The target is an SNase-like nuclease from Fulvivirga, or possibly one domain of it. The site combines a helix bearing aromatic, aliphatic and basic side chains with several neighboring loops.

Target sequence: MFSLLFTILLLFGDGSTSGTFSAKVIKVVDGNTIEVHNSDKEVVLLLLNGVDCPEPGQPAADHAKAFTEKMVLKKKVTIVLHGKDRWGNKLATVLLNGGTNLNHELVKSGLAWAHPSADKTVVSFQEEAKANKLGLWQTEDPTPPWVYKRQQTMMAPKGR

The binder is a nanobody that starts as: QVQLVESGGGSVQPGGSLRLSCVVSGYSLSDYFNGWFRQVPGKGLEWVSGIIVSTGITYYADSVKGRFTISQDNAKNTVYLQMNSLKPEDTAMYYCAALDYDRSGSPDDDYWGKGTQVTVSS

All structures and outcomes here are computed predictions that no measurement has verified. Residues are numbered sequentially along each chain, not by an antibody scheme. Every mutation is in the binder, and each mutant is compared with the parent sequence, meaning the best design up to that point.

Should I expect p.Phe33Tyr, at a CDR1 ring resting on target Trp146 and Val147, to boost binding?

No, expect a decline. Tyrosine keeps both contacts, with small shifts elsewhere. Its added hydroxyl may be a poor match for this nonpolar patch.

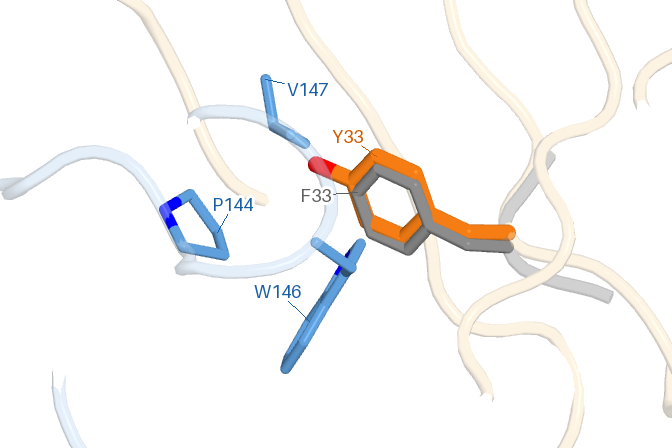
The p.Phe33Tyr mutation, with the old side chain gray, the new one orange, and target Pro144, Trp146 and Val147 blue. In every panel, a dashed line is a polar contact in that particular model; only those that persist from model to model count as bonds in the text.

Is binding preserved, improved, or reduced following p.Ser106Thr, where the CDR3 serine only grazes target Trp87 and Arg150?

Preserved, by prediction, and the parent sequence stays. Threonine just brushes Arg150, so its extra methyl group probably has little to act on.

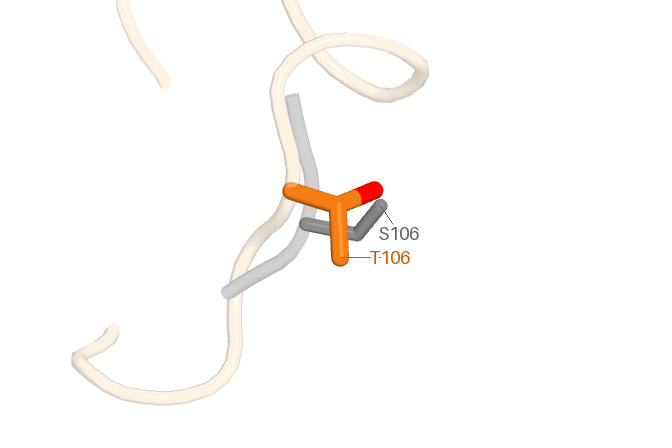
The p.Ser106Thr mutation, with no target residue near enough to draw.

In CDR3, Ser104 lies against target Trp87 and hydrogen-bonds to Asn89, the Gly105 backbone bonds to target Lys149, and Ser106 skims the surface. Does the mutant combining p.Ser104Gly, p.Gly105Ser and p.Ser106Thr outperform the parent sequence at binding?

Yes, it is predicted to, and all three mutations are carried forward. Gly104 and Thr106 make little contact, but Ser105 keeps the backbone bond, meets target Trp87 and hydrogen-bonds to Arg150. Moving the serine along by one position may place its hydroxyl better, though no single mutation can take the credit.

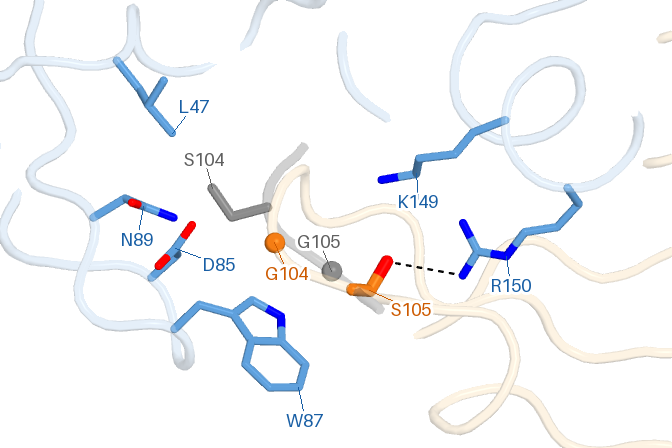
The p.Gly105Ser and p.Ser104Gly mutations, with target Trp87, Asn89, Lys149 and Arg150.

Does p.Ile57Asn, at a CDR2 residue in glancing contact with target Val123, Gln126 and Glu127, cost us anything in binding?

No cost; predicted binding holds, although the mutation is not kept. Asparagine finds no steady partner, and the isoleucine was probably contributing little in this design.

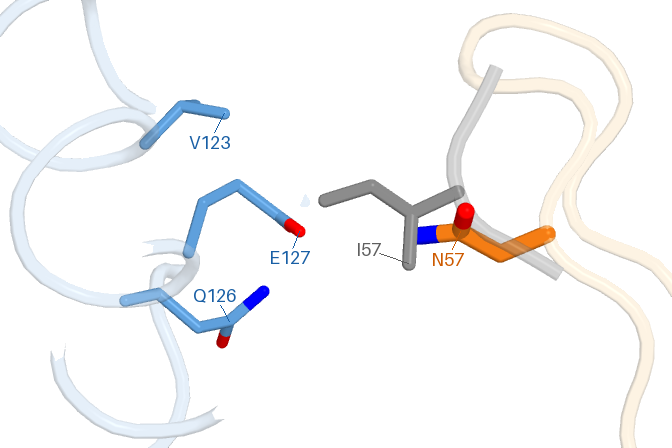
The p.Ile57Asn mutation, with target Val123, Gln126 and Glu127.

In CDR3, Arg103 forms salt bridges with target Asp30, Asp52 and Glu55, Gly104 grazes target Trp87 and Asn89, and Asp110 pairs with target Arg150. Would p.Arg103His, p.Gly104Tyr and p.Asp110Glu together hurt how this binder sticks?

Yes, they are predicted to hurt badly. The mutant cannot be placed reliably on the target, so its contacts offer no explanation. Charge, bulk and reach all change at once, and their effects cannot be separated here.

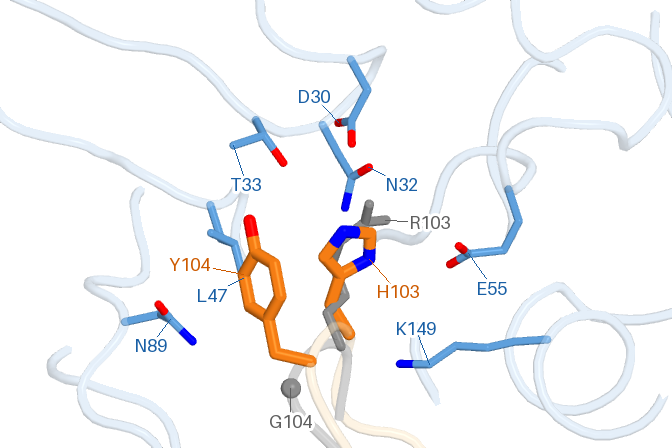
The p.Arg103His and p.Gly104Tyr mutations, with target Asp30, Asn32, Leu47, Glu55, Asn89 and Lys149.

With p.Leu99Lys, which replaces a CDR3 leucine nestled against target Val147 and Arg150, does the binder become less sticky?

Yes, it is computed to be far less sticky. No trustworthy bound arrangement emerges. Lysine plausibly spoils a hydrophobic contact while bringing a positive charge beside the target's arginine.

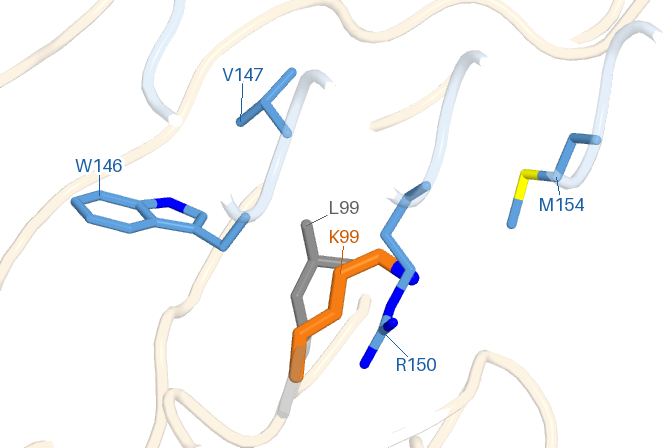
The p.Leu99Lys mutation, with target Trp146, Val147, Arg150 and Met154.

Should I expect p.Ile52Val, which trims a CDR2 side chain touching target Pro116 and Trp146, to boost binding?

Yes, a boost is likely, and this mutant becomes the parent sequence. Valine retains only the Pro116 contact. Elsewhere, binder Tyr101 gains a backbone hydrogen bond to target His115, and binder Asp108 a salt bridge to target Lys158. The smaller side chain may let the loops settle more comfortably.

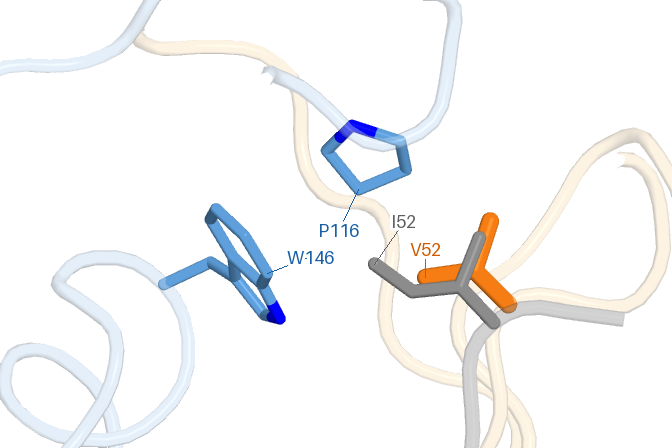
The p.Ile52Val mutation, with target Pro116 and Trp146.

In CDR3, Gly104 lightly touches target Trp87 and Asn89, Asp110 pairs with target Arg150, and Tyr111 has no lasting partner. Is binding preserved, improved, or reduced following p.Gly104Leu, p.Asp110Gly and p.Tyr111Gly?

Greatly reduced, in the prediction, which leaves the binder's placement uncertain. Removing the salt-bridging aspartate and loosening the loop with glycines could both contribute.

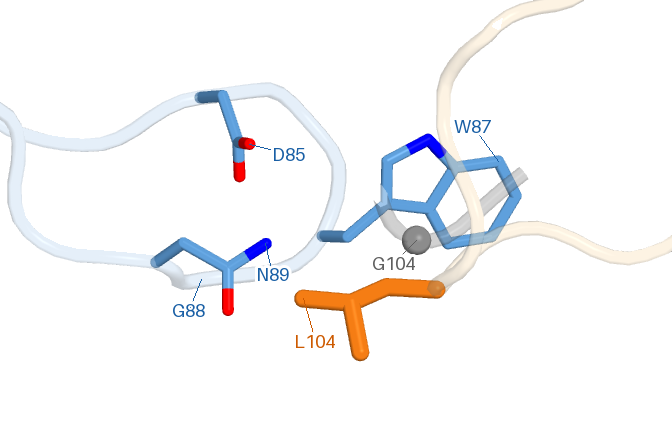
The p.Gly104Leu mutation, overlaid on the earlier design's pose, with target Asp85, Trp87, Gly88 and Asn89.

CDR3's Asp100 forms a salt bridge with target Arg86 and a hydrogen bond with Trp87, a residue that binder Asp109 leans on and Gly104 grazes. Does the mutant with p.Asp100Thr, p.Gly104Met and p.Asp109Ser outperform the parent sequence?

No, it is expected to underperform. Met104 rests against target Trp87 and Asn89, and Ser109 still meets Trp87, but Thr100 keeps only a backbone bond to target Arg150. Binder Ser105 also loses its bond to that arginine. The polar losses may outweigh the new packing.

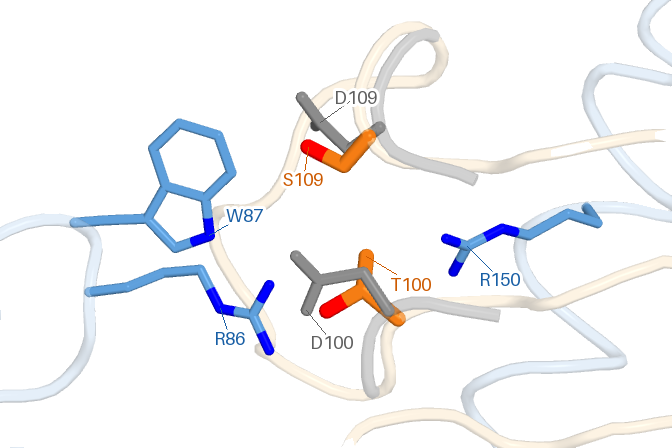
The p.Asp100Thr and p.Asp109Ser mutations, with target Arg86, Trp87 and Arg150.

Does p.Tyr59Phe, at a CDR2 ring lying against target Pro144 and Trp146, cost us anything in binding?

Yes, some predicted binding is lost. Phenylalanine keeps Pro144 but gives up Trp146, and binder Trp47 loses touch with target Pro144. The hydroxyl may help to seat the ring and its neighbors.

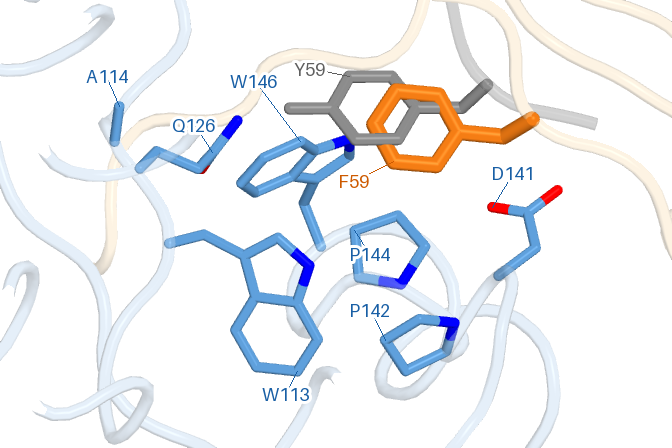
The p.Tyr59Phe mutation, with target Trp113, Gln126, Pro144 and Trp146.

Would p.Asp110Glu, which lengthens the CDR3 side chain salt-bridged to target Arg150, hurt how this binder sticks?

Yes, it's predicted to hurt a great deal. The salt bridge survives, while a backbone bond to Arg150 is lost at binder Asp100 and gained at Thr106. The extra length may displace the loop, but these contacts hardly explain so large a drop.

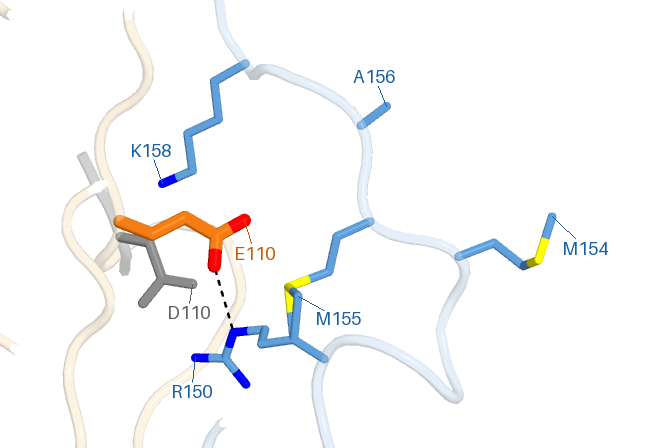
The p.Asp110Glu mutation, with target Arg150, Met154 and Lys158.

In CDR3, Asp100 engages target Arg86 and Trp87, while Arg103 reaches the target's acidic Asp30, Asp52 and Glu55. With p.Asp100Asn and p.Arg103His, does the binder become less sticky?

No, it is modelled as stickier, and both mutations join the parent sequence. The salt bridges at both positions vanish, yet Asn100 keeps its backbone bond to target Arg150, and His103 still contacts target Leu47 and Lys149. Binder Thr106 and Pro107 gain contacts with Arg150. Charged groups must shed water to pair up, so those bridges may have been worth less than they appeared; which mutation helps is unresolved.

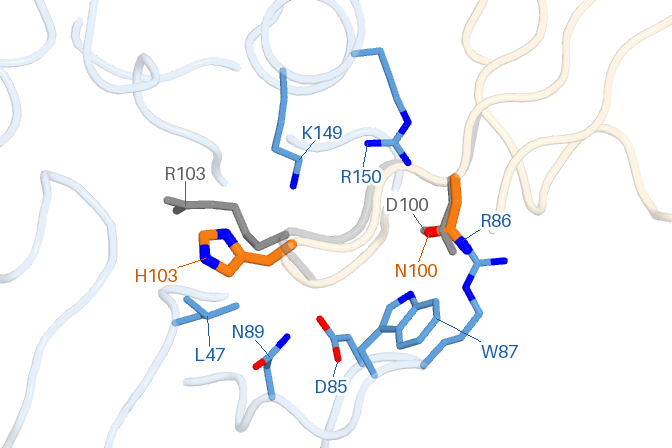
The p.Arg103His and p.Asp100Asn mutations, with target Leu47, Arg86, Trp87, Lys149 and Arg150.

CDR2's Tyr59 sits against target Trp113, Pro144 and Trp146, and CDR3's Asp108 skims target Lys158. Should I expect p.Tyr59Met with p.Asp108Asn to boost binding?

No, expect a steep decline. Asn108 settles against target Lys158, but Met59 loses both tryptophans. A flexible chain is probably a poor substitute for the tyrosine ring, though the lost charge at 108 could matter too.

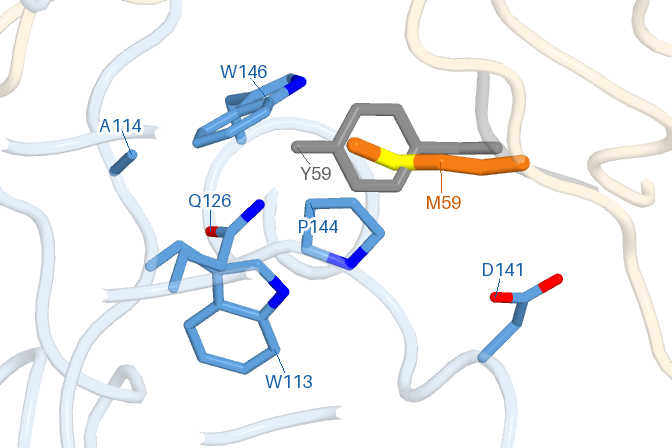
The p.Tyr59Met mutation, with target Trp113, Gln126, Pro144 and Trp146.

CDR1's Phe33 touches target Trp146 and Val147, CDR2's Val52 touches target Pro116, and CDR3's Pro107 touches target Arg150, Thr153 and Met154. Is binding preserved, improved, or reduced following p.Phe33Leu, p.Val52Phe and p.Pro107Trp?

Sharply reduced, as computed, with no dependable picture of the complex. Two bulky replacements may crowd the interface while leucine removes an aromatic contact, but the cause is not isolated.

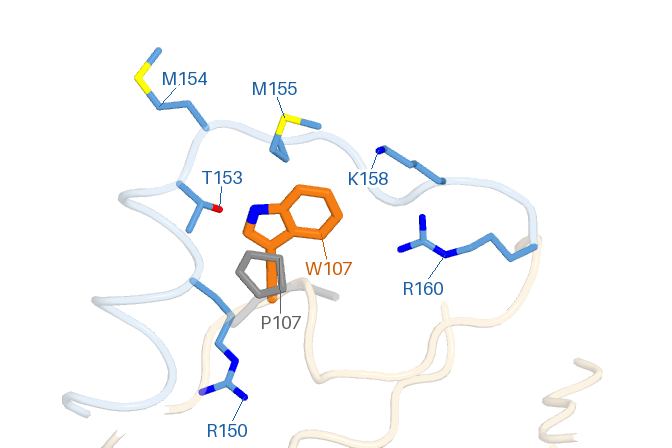
The p.Pro107Trp mutation, with target Arg150, Thr153, Met154 and Met155.

With CDR1's Phe33 still on target Trp146 and Val147, does the p.Phe33Tyr mutant outperform the current parent sequence?

No, it is again predicted to underperform. Tyrosine holds the same partners, while binder Thr106 loses its backbone bond to target Arg150. A decline in two backgrounds suggests that this patch prefers a ring without a hydroxyl.

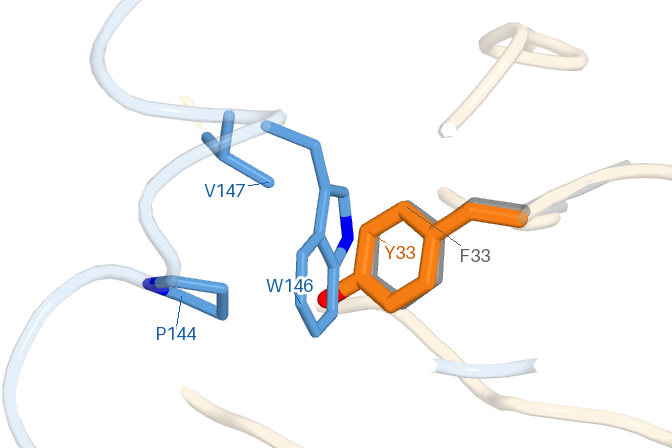
The p.Phe33Tyr mutation, with target Pro144, Trp146 and Val147.

Does p.Ile57Val, which shortens a CDR2 side chain now resting on target Val123, cost us anything in binding?

No, it gains predicted binding and is kept. Valine preserves the contact, and binder Thr55 now reaches Val123 too. Less bulk may let the loop lie closer while remaining nonpolar at this position.

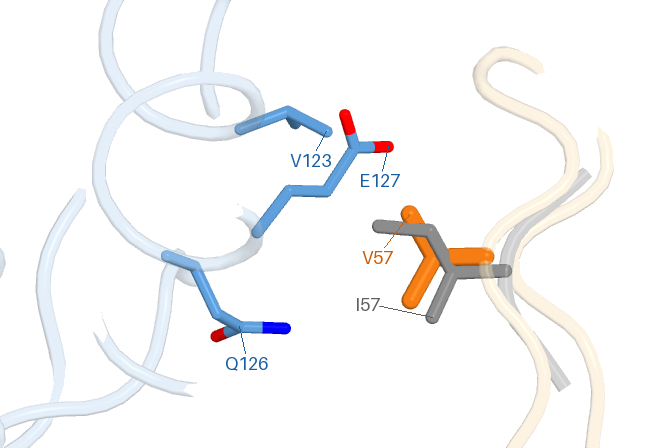
The p.Ile57Val mutation, with target Val123, Gln126 and Glu127.

The best design overall carries p.Ile52Val, p.Ile57Val, p.Asp100Asn, p.Arg103His, p.Ser104Gly, p.Gly105Ser and p.Ser106Thr. It is predicted to bind far better than the starting nanobody, through a confidently modelled interface.

Its sequence is: QVQLVESGGGSVQPGGSLRLSCVVSGYSLSDYFNGWFRQVPGKGLEWVSGIVVSTGVTYYADSVKGRFTISQDNAKNTVYLQMNSLKPEDTAMYYCAALNYDHGSTPDDDYWGKGTQVTVSS

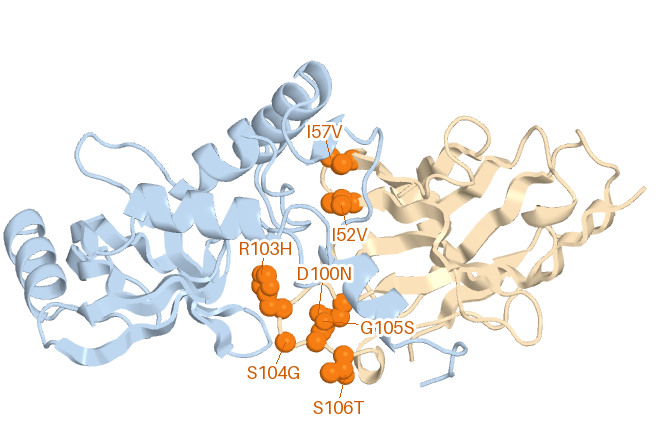
The final complex, with the target pale blue, the binder pale orange, and side chains that differ from the start as orange spheres.

What does this target want from a binder?

The predictions favor aromatic and hydrophobic side chains around target Pro144, Trp146 and Val147: phenylalanine at binder position 33, tyrosine at 59 and leucine at 99. Binder Trp47 and Tyr101 also cover this patch, although neither is varied here. At 52 and 57, facing target Pro116 and Val123, valine is preferred to isoleucine.

In CDR3, they favor a loop fitted around target Arg150, with a short acidic side chain at 110, a serine hydroxyl at 105, and backbone bonds from 100 and 106. The evidence supports binder Gly104, Ser105 and Thr106 as a set, and Asn100 and His103 as a pair, even though that pair gives up salt bridges.

They disfavor adding a hydroxyl at 33, removing the one at 59, placing lysine at 99 and lengthening the acid at 110. Mutants with larger side chains at 52, 104 or 107 also fare poorly, though always in company with other mutations.